The target was VapC, a ribonuclease from Hyphomicrobiales. The site was a largely helical surface, where aromatic side chains lay among charged helix and loop residues.

The target sequence: MLLETTIISKFSPDKNEKPSDAVKAWFHEQGEADALYLSAITIAEVEKGMRSLHRRGVIERAKRLNAWLDFILESFGDRILNVDPIVARIAGAMEDMATAKGRHPRLGDVIIAATAKGYGLTVITENLKDFVPLGVAVDLPAVFKP

The starting binder, an 87-residue miniprotein: MTIAELFKKFLKNFSKIVPEDIGEPLQEFIDGVEFPDDIDLDEVKEIYEEFKEVLKENIDDDDDDEDDLFQLEFFFTYFFNRLKRMA

Co-folded model of the target and the binder:
């Protein structure tokens, strides 16, 4: 399964809301199965957020978010999937298909979806409406639903 | 980086993401432990369990501090699986 940024960010030190016990149990189960992947785009999105905090003068929060980013990098390692030329071609095809349907998806979402498709993974996201039109396998487990 | 260097960095980064009153005892533990260059996975797990006990001793029973223990356990599972693939 490929985790979209909002899902892994439930552990972020910058998050006000905590995951439920059911969400924690789901993560534990998937952790034991070694079933979780991240996109390199998630790393870029967290980095951008950290640098925005720093630029706005929220220095201590920026430091904690930077340490958390390093912690993710060290923990997941090769489970963080790159955007190679094969994924890039899939992303171009997905973006063209979405444009033909009158949609204007974020490039980051297109690349995340293309990464999942290229690796035969399901995207786990709270933003189903942004991913369903891209023609990728997408889900939100019941434990994440309000 | 070696397994020892990666593991020490993993523990240090966790100590930085928790509140300071929890992170300071964890950093003191890290500073007092040797990370041999030839550390094996059994030694990694032994040190991790000691580190986790220091965390438990310094958290309250409230829900906020229990999230730190859960995060440590979850991310260590992925980190240890990474180390197994390197060994």
């Amino acid at each position: 399964m490929l985790l979209e940024t909002t899902i892994i960010s439930k552990f972020s030190p910058d998050k006000n809301e905590k995951p439920s016990d059911a969400v924690k149990a789901w993560f534990h189960e998937q952790g034991e199965a070694d079933a979780l992947y991240l996109s390199a785009i998630t790393i870029a999105e967290v980095e951008k957020g950290m640098r925005s905090l720093h630029r706005r003068g929220v220095i201590e929060r920026a430091k904690r978010l930077n340490a958390w980013l390093d912690f993710i990098l060290e923990s997941f390692g090769d489970r963080i999937l790159n955007v190679d030329p094969i994924v890039a071609r899939i992303a171009g095809a997905m973006e063209d298909m979405a444009t033909a349907k009158g949609r204007h998806p974020r490039l980051g979402d297109v690349i995340i979806a293309a990464t999942a498709k290229g690796y035969g993974l399901t995207v786990i996201t709270e933003n189903l409406k942004d991913f369903v039109p891209l023609g990728v396998a997408v889900d939100l487990p019941a434990v994440f639903k309000p | 980086m070696t397994i020892a260097e990666l593991f020490k960095k993993f523990l240090k980064n966790f100590s930085k993401i928790v509140p300071e009153d929890i992170g300071e005892p964890l950093q003191e533990f890290i500073d007092g432990v040797e990370f041999p260059d030839d550390i094996d996975l059994d030694e990694v797990k032994e040190i991790y369990e000691e580190f986790k006990e220091v965390l438990k001793e310094n958290i309250d029973d409230d829900d906020d501090d229990e999230d730190d223990l859960f995060q440590l356990e979850f991310f260590f599972t992925y980190f240890f699986n990474r180390l197994k693939r390197m060994a």

No affinities were measured, and every structure and outcome here was a prediction. The binder met the target through its first and fourth helices, and this starting design served as the current lead.

We began with F75->W in helix 4, where the phenylalanine lay among target I8, F11, F71, I72, S75 and F76. This variant's predicted binding was weaker than that of the current lead. Tryptophan traded target F11 for W68, and binder Q71 lost its hydrogen bond to W68, so the larger ring probably disturbed the fit.

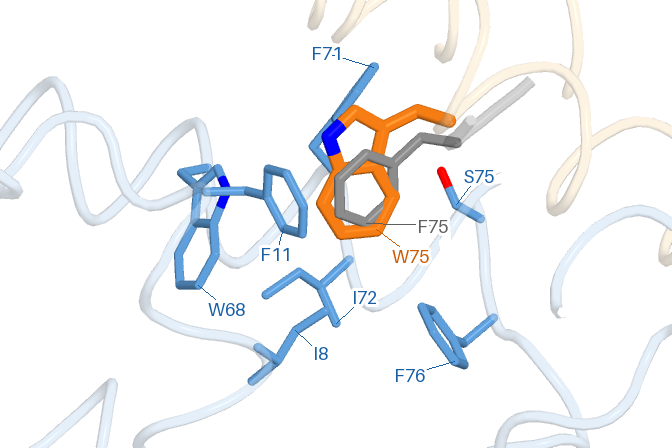
F75->W near target F11, W68 and F76, with the old side chain gray, the new one orange and target residues blue. Dashes in these pictures mark polar contacts in a single prediction; the text counts only contacts that most of the models share.

Next came Q71->N + F79->W in helix 4. The glutamine touched target F11 and F71 and hydrogen-bonded to W68, while the phenylalanine rested on target S75 and shared a backbone hydrogen bond with it. Predicted binding strength shrank. Asparagine bonded instead to the target's F11 backbone, and tryptophan lay against target E74 and S75 without the backbone bond. Nearby hydrophobic packing also thinned, though neither change could be blamed alone.

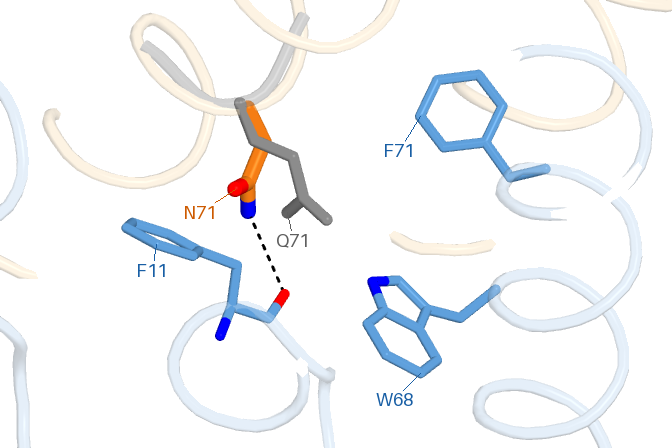
Q71->N with target F11, W68 and F71.

In F70->H + T77->N, on the same helix, the phenylalanine had covered target F11, K24 and F27, and the threonine had touched target G31. The pair was computed to be unfavorable for binding. Asparagine kept G31, but histidine retained only K24. Lost aromatic packing was a plausible cause, although the changes were not separated.

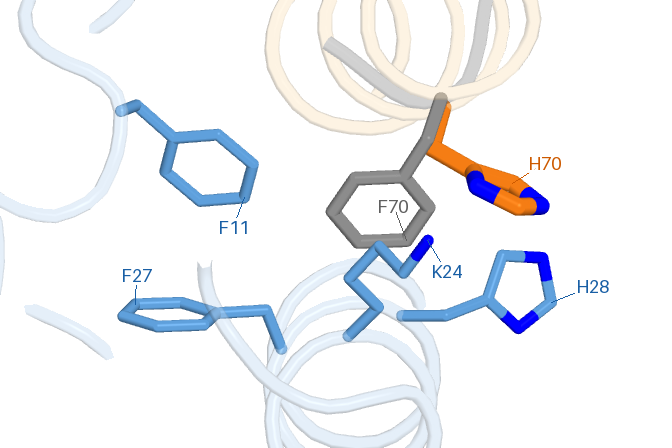
F70->H with target F11, K24 and F27.

K9->R + F74->S involved both helices. The lysine formed a salt bridge with target E74, and the phenylalanine contacted target F11, F27, L36 and F76. Together, the changes were expected to make binding tighter, and this variant became the current lead. Arginine kept the bridge, while serine touched target F27 and hydrogen-bonded to H28. Binder F75 now reached F27 too. A small side chain may have let helix 4 settle better, but arginine could equally have contributed.

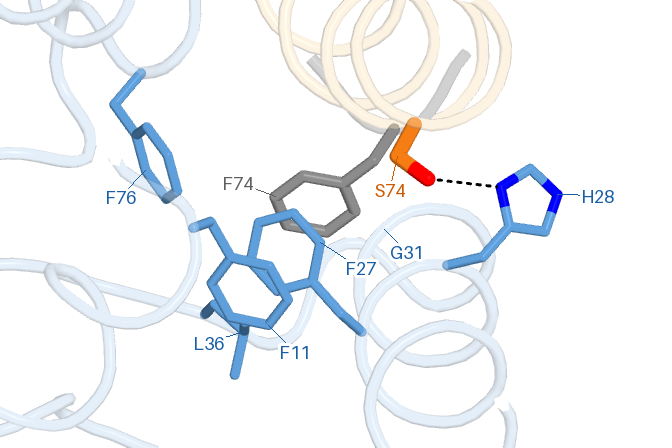
F74->S with target F11, F27, H28, L36 and F76.

D64->G removed a helix 4 aspartate that paired with target K18. The modelled complex was about as stable as before. Glycine made no lasting contact, suggesting that this salt bridge added little.

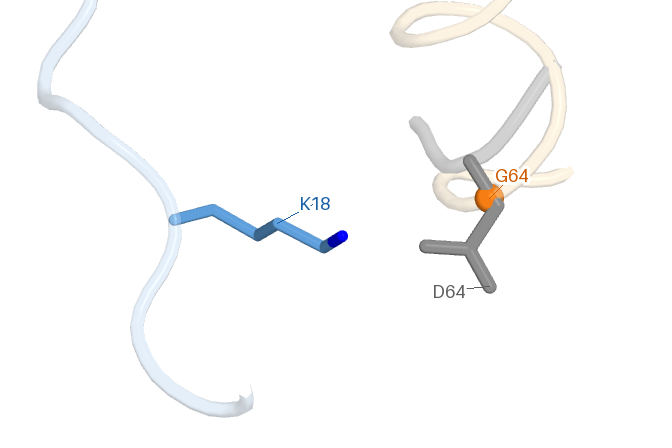
D64->G with target K18.

We then tried F75->L + F79->Q. The first ring sat among target F27, F71, I72, S75 and F76, and the second against target E74 and S75. Predicted binding was far weaker than that of the current lead. Leucine lost F76, and glutamine only grazed its neighbors. The helix had probably given up too much hydrophobic surface, though each change's share was unknown.

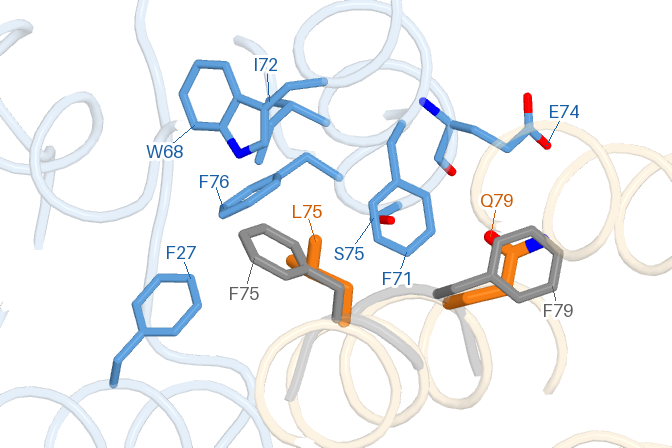
F75->L + F79->Q with target F27, F71, E74, S75 and F76.

F14->Y altered a helix 1 ring that leaned on target F71. Computed binding strength persisted at about the same level. Tyrosine made the same contact, and its hydroxyl apparently neither helped nor hindered.

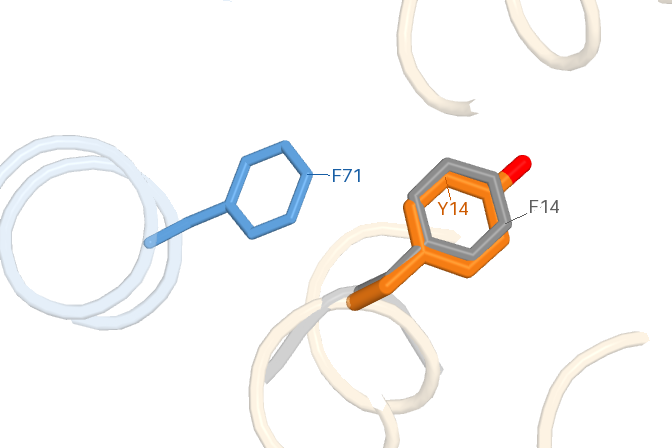
F14->Y with target F71.

S74->Y replaced the serine that touched target F27 and bonded to H28. The change was predicted to be unfavorable for binding. Tyrosine spread across target K24, F27 and H28 but lost the hydrogen bond. Together with the earlier move from phenylalanine, this suggested that a small polar residue suited the spot better than a ring.

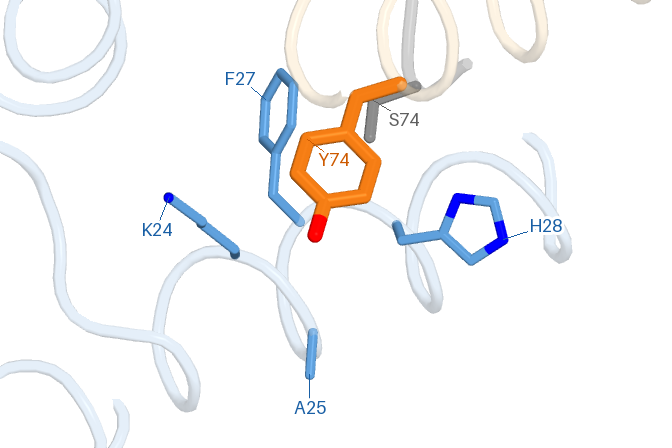
S74->Y with target K24, F27 and H28.

R85->Q, near the end of helix 4, replaced an arginine that bridged target D34 and D78 while lying close to the like-charged R79. This was expected to make binding much weaker. Glutamine hardly reached any of them. Attraction to the aspartates had presumably outweighed repulsion from the target's arginine.

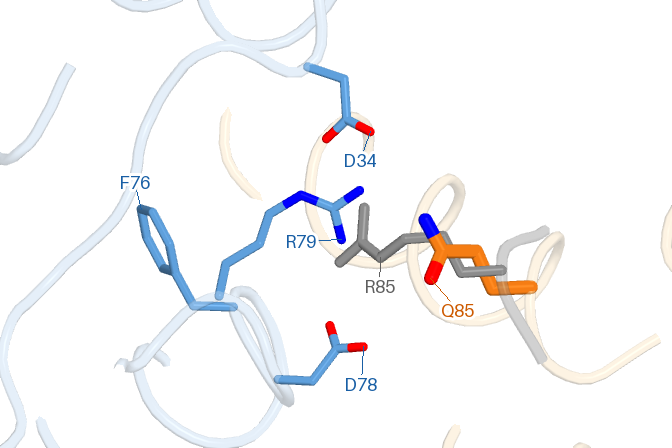
R85->Q with target D34, D78 and R79.

With F14->W we returned to the ring resting on target F71. The modelled complex was less stable. Tryptophan still touched F71, while binder F70 shifted from target F11 to H28. Since tyrosine had been tolerated, the extra bulk may have nudged the interface.

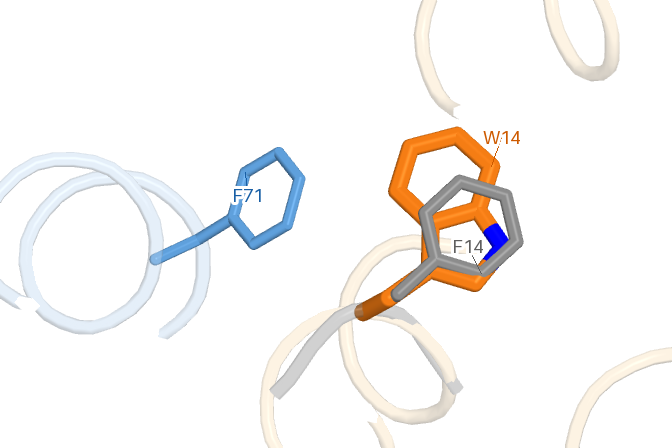
F14->W with target F71.

D64->L again replaced the salt-bridge partner of target K18. Predicted binding was on par with that of the current lead. Leucine merely brushed the lysine and, like glycine, suggested that the charge was dispensable.

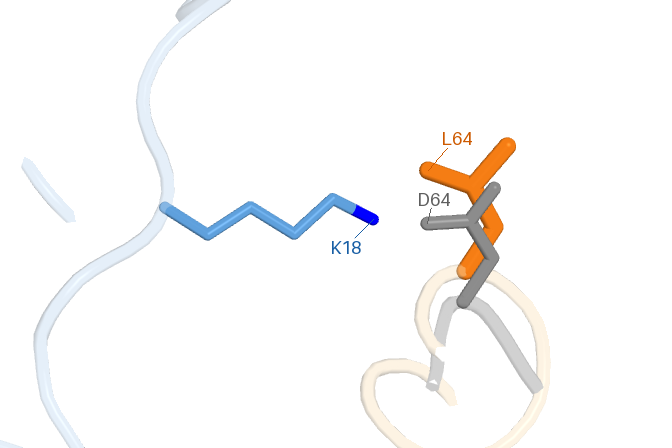
D64->L with target K18.

R82->E reversed a charge in helix 4. The arginine touched target G77 and held target E74 by both a salt bridge and a hydrogen bond to its backbone. Computed binding strength shrank sharply. Glutamate paired with target R79 and touched F76 and G77, but gave up E74 and sat near D78, while binder R85 lost its bridge to D78. A negative charge seemed poorly suited to this mostly acidic patch.

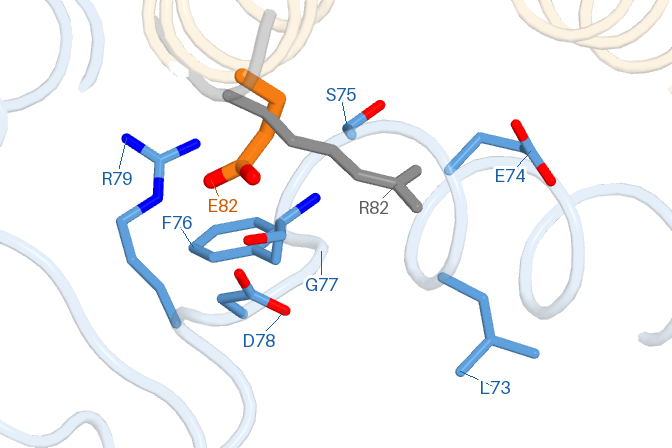
R82->E with target E74, G77, D78 and R79.

V18->Q changed a binder loop residue that had no consistent contact with the target. It was predicted to be strongly unfavorable for binding, though the variant could not be placed reliably on the target. Contacts offered no explanation; perhaps the valine supported the binder's own fold.

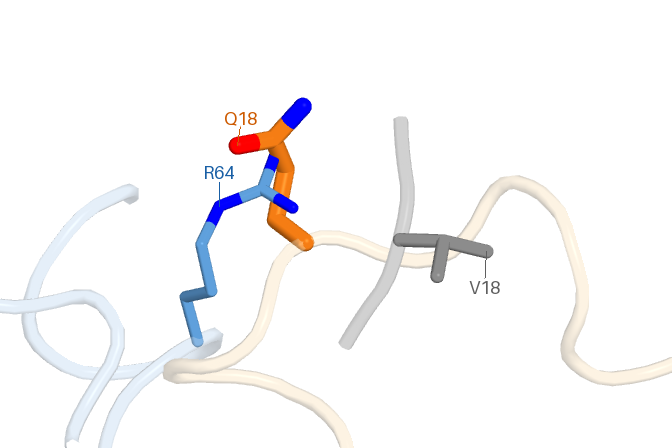
V18->Q near target R64, with the variant laid onto the earlier design's pose.

L6->R replaced a helix 1 leucine that only skimmed target E74. It was expected to make binding tighter, and the variant became the current lead. Arginine lay against E74 and formed a salt bridge, probably turning a marginal contact into a useful one beside binder R9 and R82.

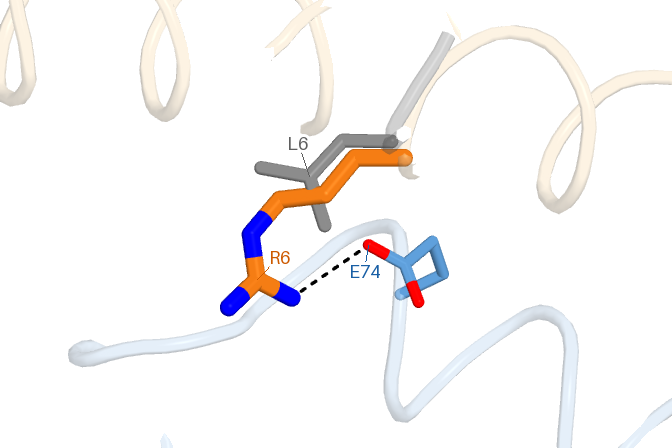
L6->R with target E74.

Y78->I changed a helix 4 tyrosine that touched target F27, Q30, G31, L36, S75 and F76 and hydrogen-bonded to the backbone of F27 and G31. The modelled complex was more stable, making this the current lead. Isoleucine kept F27, G31, S75 and F76 without either bond, and binder F79 lost its backbone bond to S75. These losses did not explain the gain, though a compact hydrophobic side chain may have fitted more easily.

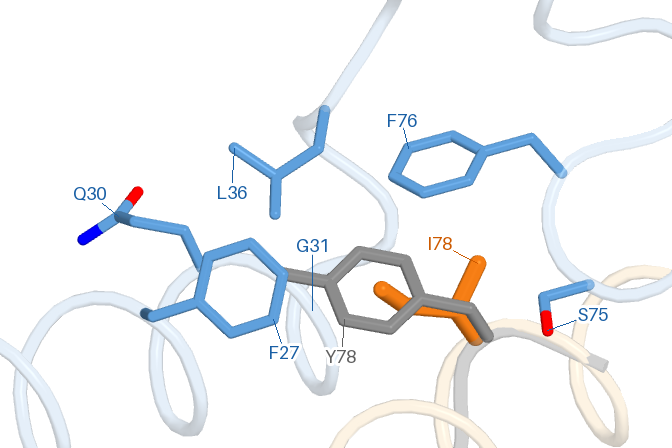
Y78->I with target F27, G31, L36, S75 and F76.

E66->K reversed a helix 4 charge that had no stable target contact. Predicted binding was on par with that of the current lead. Lysine found no partner either, which probably explained the indifference, and the glutamate stayed.

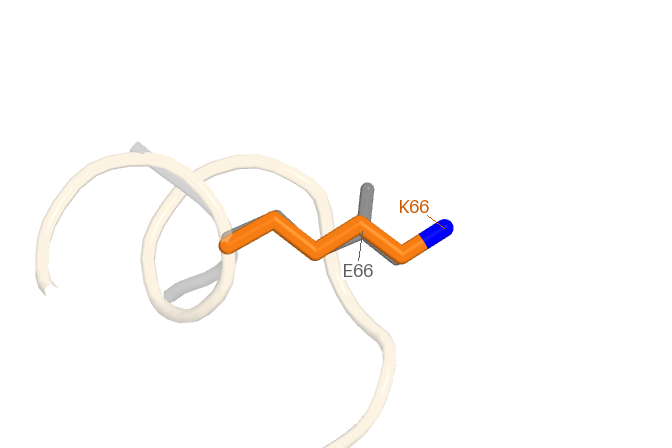
E66->K, with no target residue close enough to be drawn.

The best design overall carried L6->R + K9->R + F74->S + Y78->I. Its interface was confidently modelled, and its predicted binding was far stronger than at the start.

Its sequence: MTIAERFKRFLKNFSKIVPEDIGEPLQEFIDGVEFPDDIDLDEVKEIYEEFKEVLKENIDDDDDDEDDLFQLESFFTIFFNRLKRMA

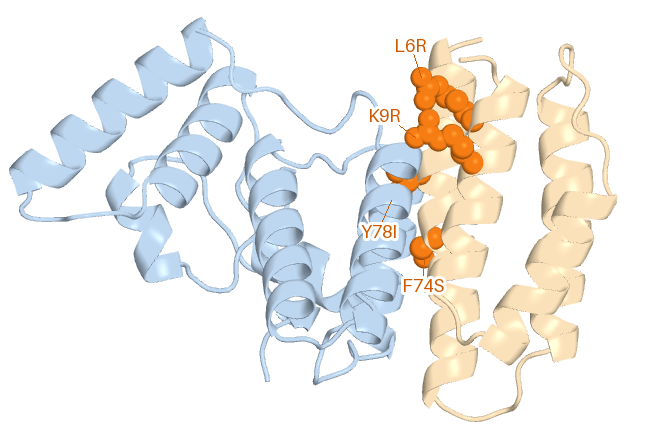
The whole final complex, with the target pale blue, the binder pale orange and side chains that differ from the start as orange spheres.

So what did this target want? The predictions favored a hydrophobic center with positive charges alongside. Binder F75 sat among the target's aromatic residues, flanked by F70 and F79, although those flanking rings were only changed in pairs. Binder position 14 took phenylalanine or tyrosine against target F71, position 74 favored a small polar serine near target H28, and position 78 favored isoleucine over tyrosine.

The predictions also favored arginines at binder positions 6 and 82 facing target E74, with R9 beside them, and at 85 facing target D34 and D78. Binder positions 64 and 66 tolerated the changes tried. The things to avoid were tryptophan at binder position 14 or 75, tyrosine at 74, replacing F75 and F79 together with nonaromatic residues, reversing the charge at 82 or removing it at 85, and, less certainly, glutamine in place of the loop's V18.